# An antibody Fv against a Natronorubrum DUF7344 protein

The target was a DUF7344 domain-containing protein from Natronorubrum.

Target sequence: MTDRNVVGASDNTCTAISFDLLSDPCRQSIFQYVLQTRTDSVSFTELATNVGPRPASSAETDAESQALELELRHVHLPMLDDAGLLEYEPSTDRIRLDQSAFTDCLEDVHSTVTALQNASLEQSPPR

Starting Fv, with heavy (HC) and light (LC) chains each numbered sequentially: VH: QVQLVQSGAEVKKPGSSVKVSCKASGYSFVFRELHWVRQAPGQGLEWIGYIIYFLGKTEYNQNFKDKATITADESTNTAYMELSSLRSEDTAFYFCARLGPKYDYWGQGTTVTVSS VL: DIQLTQSPSSLSASVGDRVTMSCKSSQSVSYNGGTEIEVAWYQQKPGKAPKLLIYWTDRLASGVPSRFSGSGSGTDFTLTISSLQPEDIATYYCHQSNGGDTFGGGTKLEIK

The predicted pose of the binder on its target:
Amino acid sequence: MTDRNVVGASDNTCTAISFDLLSDPCRQSIFQYVLQTRTDSVSFTELATNVGPRPASSAETDAESQALELELRHVHLPMLDDAGLLEYEPSTDRIRLDQSAFTDCLEDVHSTVTALQNASLEQSPPR
Amino acid sequence: QVQLVQSGAEVKKPGSSVKVSCKASGYSFVFRELHWVRQAPGQGLEWIGYIIYFLGKTEYNQNFKDKATITADESTNTAYMELSSLRSEDTAFYFCARLGPKYDYWGQGTTVTVSS
Amino acid sequence: DIQLTQSPSSLSASVGDRVTMSCKSSQSVSYNGGTEIEVAWYQQKPGKAPKLLIYWTDRLASGVPSRFSGSGSGTDFTLTISSLQPEDIATYYCHQSNGGDTFGGGTKLEIK
Repeated sequence: MTDRNVVGASDNTCTAISFDLLSDPCRQSIFQYVLQTRTDSVSFTELATNVGPRPASSAETDAESQALELELRHVHLPMLDDAGLLEYEPSTDRIRLDQSAFTDCLEDVHSTVTALQNASLEQSPPR
Repeated sequence: QVQLVQSGAEVKKPGSSVKVSCKASGYSFVFRELHWVRQAPGQGLEWIGYIIYFLGKTEYNQNFKDKATITADESTNTAYMELSSLRSEDTAFYFCARLGPKYDYWGQGTTVTVSS
Repeated sequence: DIQLTQSPSSLSASVGDRVTMSCKSSQSVSYNGGTEIEVAWYQQKPGKAPKLLIYWTDRLASGVPSRFSGSGSGTDFTLTISSLQPEDIATYYCHQSNGGDTFGGGTKLEIK
């Protein structure tokens, strides 16, 4: 049996989860959408229309659109739901958003990067 | 323990300005929405605006767009709301808050009294 | 912005009563993308800051007694107290953040 340590803002388990959530271009697109569109809920259709790892080009095929929807339904939304960033209700396709949880995730990543950058700047200068 | 601690009561003359502070402890508010809400004596809650410092984002109730200015200081984990051109109807209790979902935190409130 | 109208403005009930109060929004969806509106409910006791009771229309906030519940969709939302307790004397506000942030005018609850 393992007890998880959930105290403190710099919990390594929380930071690892945050990096994992942001490691995928589709999930990064979801973050961008949520932070730009301040709302408590969104439909699956609205989300799927506005997110994805695609470049600015419009070279998307029907097969690519279907693959994106399957990944959203079966990978990305469940993963974000499990982490507490949203609640996805498949029977109604409603997605309830916790914007603060999305910004918490960004803070974890930003703080880690900043700490590593500061440690590099504090190194002894070359001789 | 998360706390929002506001600056003390203010008594001001019409036409002057006031700046209310809200210091967060137990968490960093820089990446989260921090809201300001007022409540005139015997009245309901009125949303003023919010800031997310990290995103450079502020939003205001249209009624406060020319009245309130919300800023923050990351180094002190403190948000500020400045009210300009004070009038007697600005007499109210002012809260800073982190609003839901799931859980919320509120400052203790700051009374601003505008009288001649 | 989306306006919220609460009714009644005041309400008197006895301990143990089932109490309901209403919040009606000026529109059922946000202007951005047609997202359905969700409401939150806050309790404010005299001389205190507000406290979250319900978020996402029907989710109970942490530490809130199970006698509180929320429901609704479209433009019509309801807060229910299944068995009124003396400590529930307060003013109740609904709130939305789907089109600007707005509070309803409040419902003041008193015990007979």

Every structure and binding outcome here was computed rather than measured.

## The CDR loops and their polar partners

With LC Gly33Glu/Arg59His, the first trial, predicted association seemed to hold. LC Arg59 had formed a salt bridge with target Glu87 while lying near the like-charged Arg96. Histidine kept a hydrogen bond to Glu87, perhaps trading attraction for less repulsion. LC Glu33 found no steady partner, and the starting design remained the template.

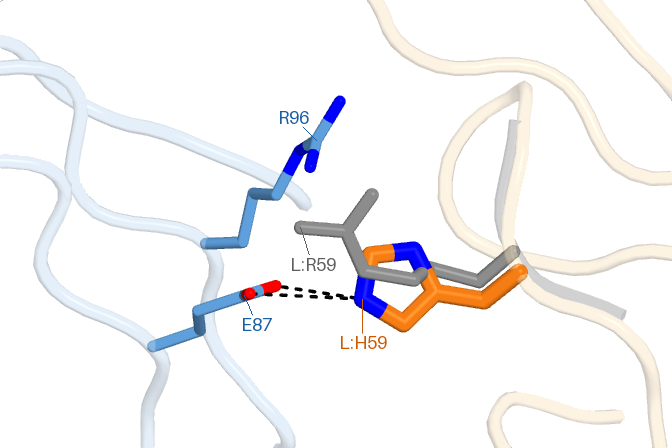
LC Arg59His near target Glu87 and Arg96, with the old side chain gray, the new one orange and target residues blue. Here and below, any dashes link polar atoms that lie close in one sampled model; the text follows the consensus of the predictions, so the two can differ.

The HC Arg32His/LC Thr35Asn form was predicted to grip more tightly. HC His32 replaced arginine's salt bridges to target Asp104 and Glu107, both helical, with hydrogen bonds. LC Asn35 kept threonine's packing against target Ser41 and Val42 and added a hydrogen bond to the Ser41 backbone, chemistry that suits an exposed strand. Either swap could have been responsible, and both entered the template.

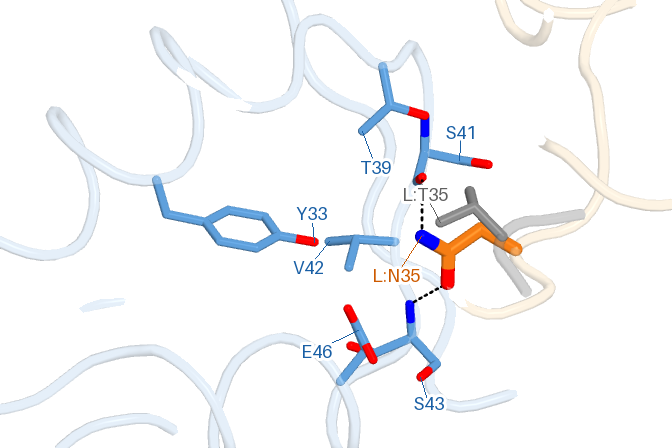
LC Thr35Asn beside target Ser41, Val42 and Ser43.

HC Glu33Gln/Ile52Val/Leu99Arg yielded a tighter binder in the model. HC Gln33 gave up glutamate's salt bridge to target Arg38 and hydrogen-bonded to the Thr37 backbone instead. HC positions 52 and 99 had no steady contact before or after. Nearby, HC Trp47 settled against target Arg38 and HC Lys57 reached the Gln36 backbone, so the gain may have come from a local rearrangement. All three swaps were carried forward.

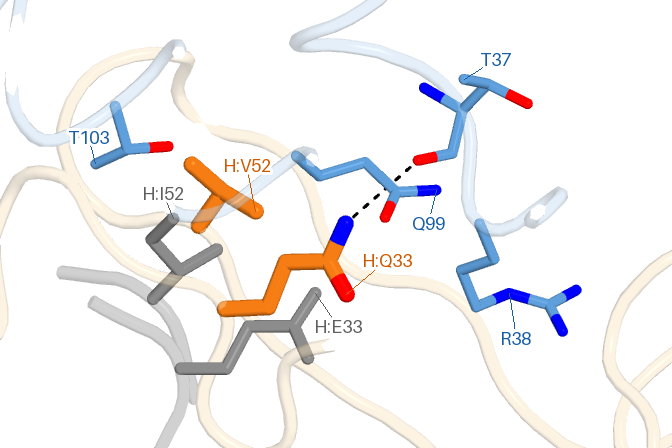
HC Glu33Gln/Ile52Val with target Thr37, Arg38, Gln99 and Thr103.

## The target's strands and helical face

As for LC Gly34Asn/Glu38Tyr, predicted binding ended up far worse. LC Glu38 had paired with both Arg94 and Arg96 on a target strand. Tyrosine packed against Ser41 and Arg96 but could not balance their neighborhood's positive charge, a likely cost. LC Asn34 only grazed target Ser43.

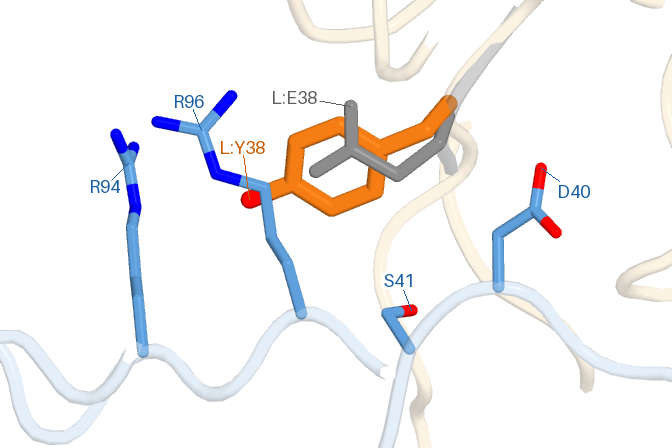
LC Glu38Tyr among target Asp40, Ser41, Arg94 and Arg96.

With HC Phe31Gly/LC Arg59Met, modelled association deteriorated. The HC Phe31 ring had covered target Leu106, Glu107 and His110, a helical patch that glycine, having no side chain, left mostly bare. LC Met59 also lost the salt bridge to target Glu87, so both swaps were suspects.

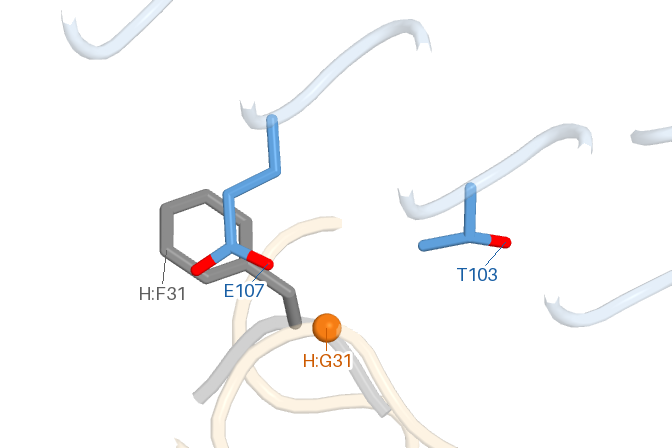
HC Phe31Gly near target Thr103 and Glu107, with the old binder laid onto the new pose.

The HC Lys57Tyr/LC Asn35Val/Asn98Gln form was computed to grip about as tightly as the template, which stayed unchanged. HC Tyr57 leaned on target Gln36 where lysine had bonded to its backbone. LC Val35 kept the packing on target Val42 and Arg94. LC Gln98 exchanged hydrogen bonds to target Thr39 and Ser41 for bonds to the Asp40 and Ser41 backbone. Each site retained a contact, which may explain the tolerance.

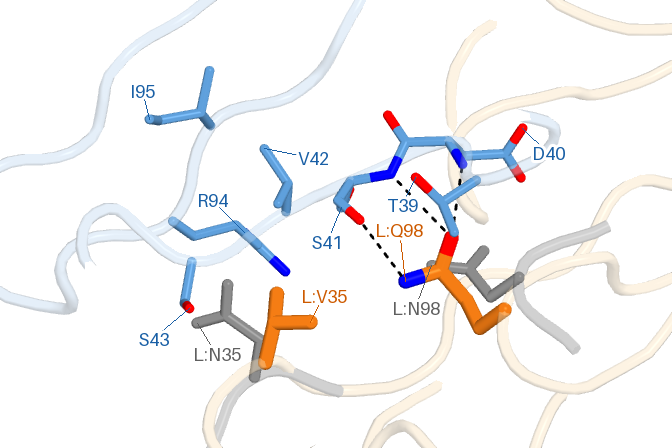
LC Asn35Val/Asn98Gln along target Thr39 to Ser43 and Arg94.

## Around target Arg38

HC Gly100Ser/LC Asp101Tyr yielded a looser predicted binder. HC Ser100, like the glycine before it, hardly reached the target. LC Asp101 had formed a salt bridge with Arg38 in a target loop. Tyrosine packed on that arginine and bonded to its backbone, but these contacts apparently did not make up for the missing charge.

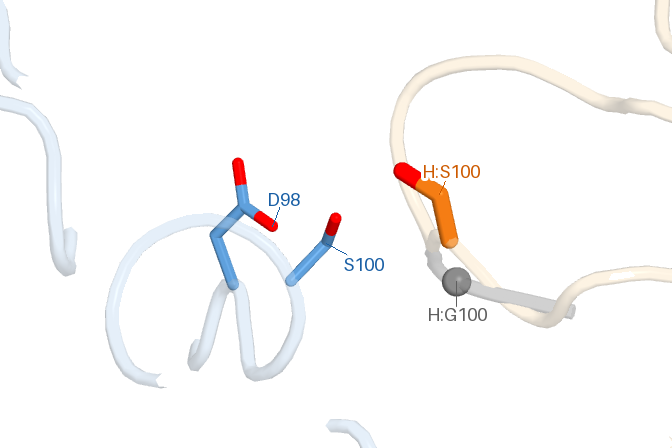
HC Gly100Ser near target Asp98 and Ser100.

As for HC Gln33Lys/Tyr50Asp/LC Arg59His, the binder was expected to bind worse. HC Lys33 lost the bond to the target Thr37 backbone and put a positive charge beside Arg38, while HC Asp50 replaced tyrosine's packing on Arg38 with a salt bridge. LC His59 again bonded to target Glu87. Its earlier tolerance pointed toward the HC swaps.

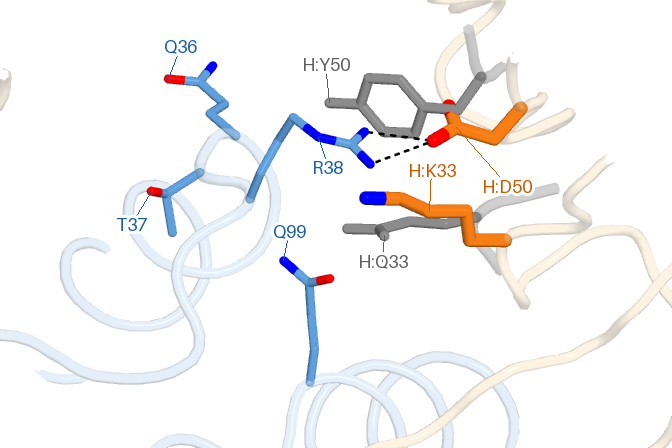
HC Gln33Lys/Tyr50Asp around target Gln36, Thr37 and Arg38.

With LC Asn35Ser/Asp101Lys, computed association weakened. LC Ser35 lost its contact with target Arg94 but still lay along the strand and bonded to Ser41. LC Lys101 scarcely met target Arg38, and reversing the charge of that arginine's partner seemed the likelier problem.

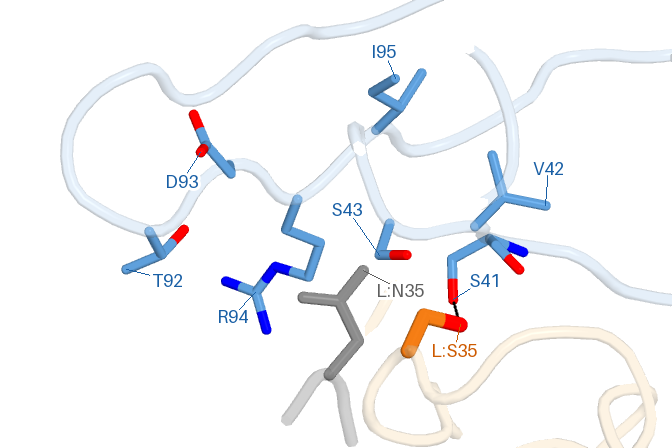
LC Asn35Ser beside target Ser41, Val42, Ser43 and Arg94.

## The aromatic contacts

The HC Phe31Leu/LC Arg59Gln form gripped less tightly in the prediction. HC Leu31 reached only target Glu107, leaving Leu106 and His110 behind, which suggested that hydrophobicity without a broad ring was insufficient. However, LC Gln59 also dropped the link to target Glu87, so the two effects stayed entangled.

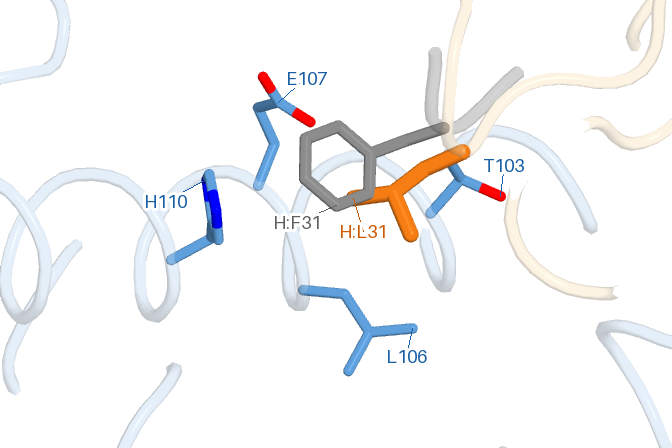
HC Phe31Leu facing target Leu106, Glu107 and His110.

LC Tyr31Lys/Asn35Trp/Trp56Ser yielded a far looser modelled binder, and the pose shifted. LC Trp56 had spread across target Glu87, Arg96, Leu97 and Asp98, with hydrogen bonds to Arg96 and the Leu97 backbone. Serine kept almost none of this, probably the main loss. LC Trp35 touched the same residues as asparagine, and LC position 31 still had no steady contact.

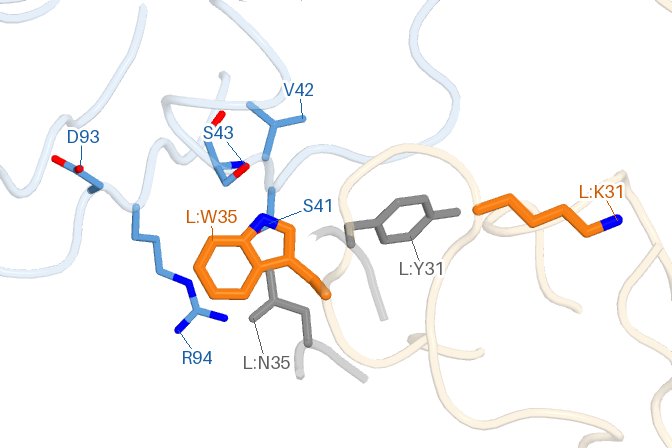
LC Asn35Trp/Tyr31Lys near target Val42, Ser43 and Arg94, with the old binder laid onto the new pose.

As for HC Phe31Asp/LC Ser97Gly/Asn98Glu, predicted binding was far worse, and the complex could not be placed reliably. The swaps removed the ring on the target helix and changed two residues that had bonded to target Arg38, Thr39 and Ser41. The new acids might have been repelled by target Glu107 and Asp40, but there were no trustworthy contacts to check.

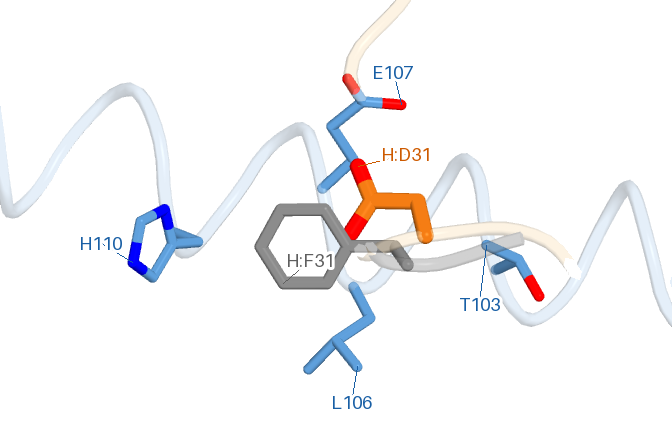
HC Phe31Asp near target Leu106, Glu107 and His110, with the variant laid onto the template's pose.

## The target's Leu35 to Ser41 stretch

With LC Asn98Leu/Asp101Asn, association was predicted to decline. LC Leu98 could not reproduce the hydrogen bonds to target Thr39 and Ser41. LC Asn101, close to aspartate in shape but neutral, only brushed target Arg38. Both losses suggested that this loop called for polar partners.

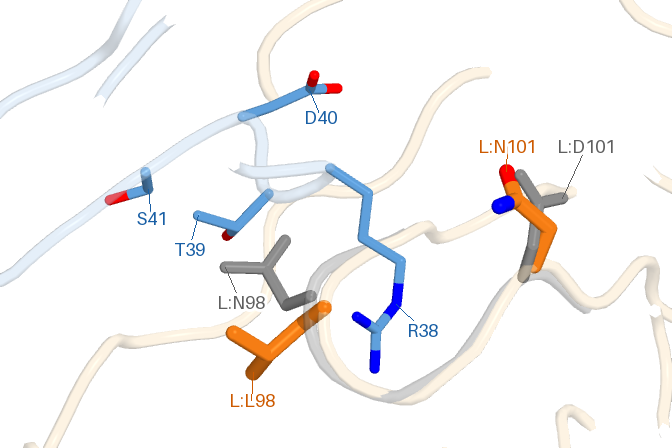
LC Asn98Leu/Asp101Asn along target Arg38 to Ser41.

The LC Glu38Asp/Trp56Tyr/Ser97Asp form had a far weaker computed grip. LC Asp38 kept its charge but, one carbon shorter, bonded to target Ser41 instead of Arg94 and Arg96. LC Tyr56 retained contacts with target Arg96 and Leu97 but lost Glu87 and Asp98. LC Asp97 moved its hydrogen bond from target Arg38 to Thr39. Even conservative swaps, it seemed, could lack the necessary reach.

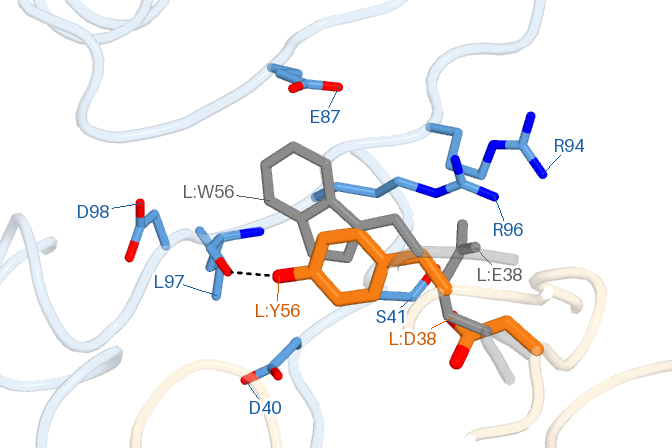
LC Trp56Tyr/Glu38Asp with target Glu87, Arg94, Arg96, Leu97 and Asp98.

HC Gln33Leu/Leu55Ile/LC Tyr31Asp yielded a far looser predicted binder. HC Leu33 could not bond to the target Thr37 backbone, HC Ile55 kept target Leu35 but lost Gln36, and LC Asp31, like tyrosine, had no steady contact. These modest changes did not fully explain so large a drop.

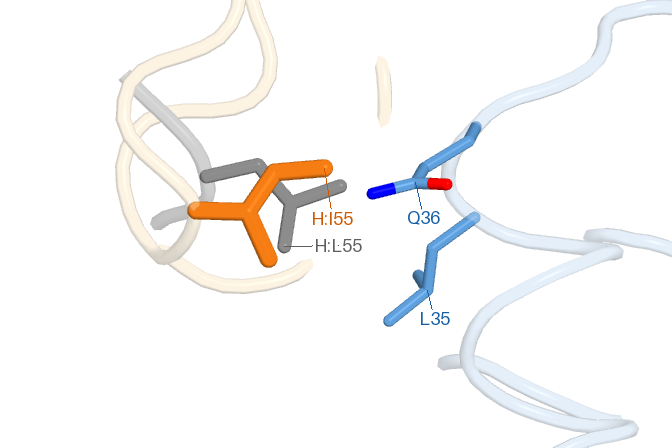
HC Leu55Ile against target Leu35 and Gln36.

## What the target wants

The best design overall came from the third trial and carried HC Arg32His/Glu33Gln/Ile52Val/Leu99Arg with LC Thr35Asn. Its interface was predicted with confidence.

Final sequence: VH: QVQLVQSGAEVKKPGSSVKVSCKASGYSFVFHQLHWVRQAPGQGLEWIGYIVYFLGKTEYNQNFKDKATITADESTNTAYMELSSLRSEDTAFYFCARRGPKYDYWGQGTTVTVSS VL: DIQLTQSPSSLSASVGDRVTMSCKSSQSVSYNGGNEIEVAWYQQKPGKAPKLLIYWTDRLASGVPSRFSGSGSGTDFTLTISSLQPEDIATYYCHQSNGGDTFGGGTKLEIK

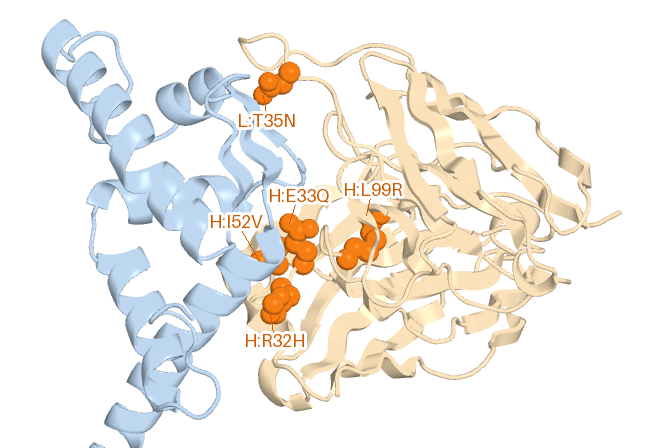
The final complex, with the target pale blue, the binder pale orange and side chains differing from the start as orange spheres.

Although no swap was tested alone, the predictions favored broad rings at HC Phe31, on the target helix, and LC Trp56, over target Arg96 to Asp98. They favored a long acid at LC Glu38 for target Arg94 and Arg96, and an acid at LC Asp101 for target Arg38. Hydrogen-bonding side chains suited HC 32, HC 33 and LC 98, while LC 35, LC 59 and HC 57 allowed some variation. The changes to avoid were shrinking those rings, shortening or neutralizing those acids, adding positive charge beside target Arg38, and putting leucine where amides had bonded to the target's loop.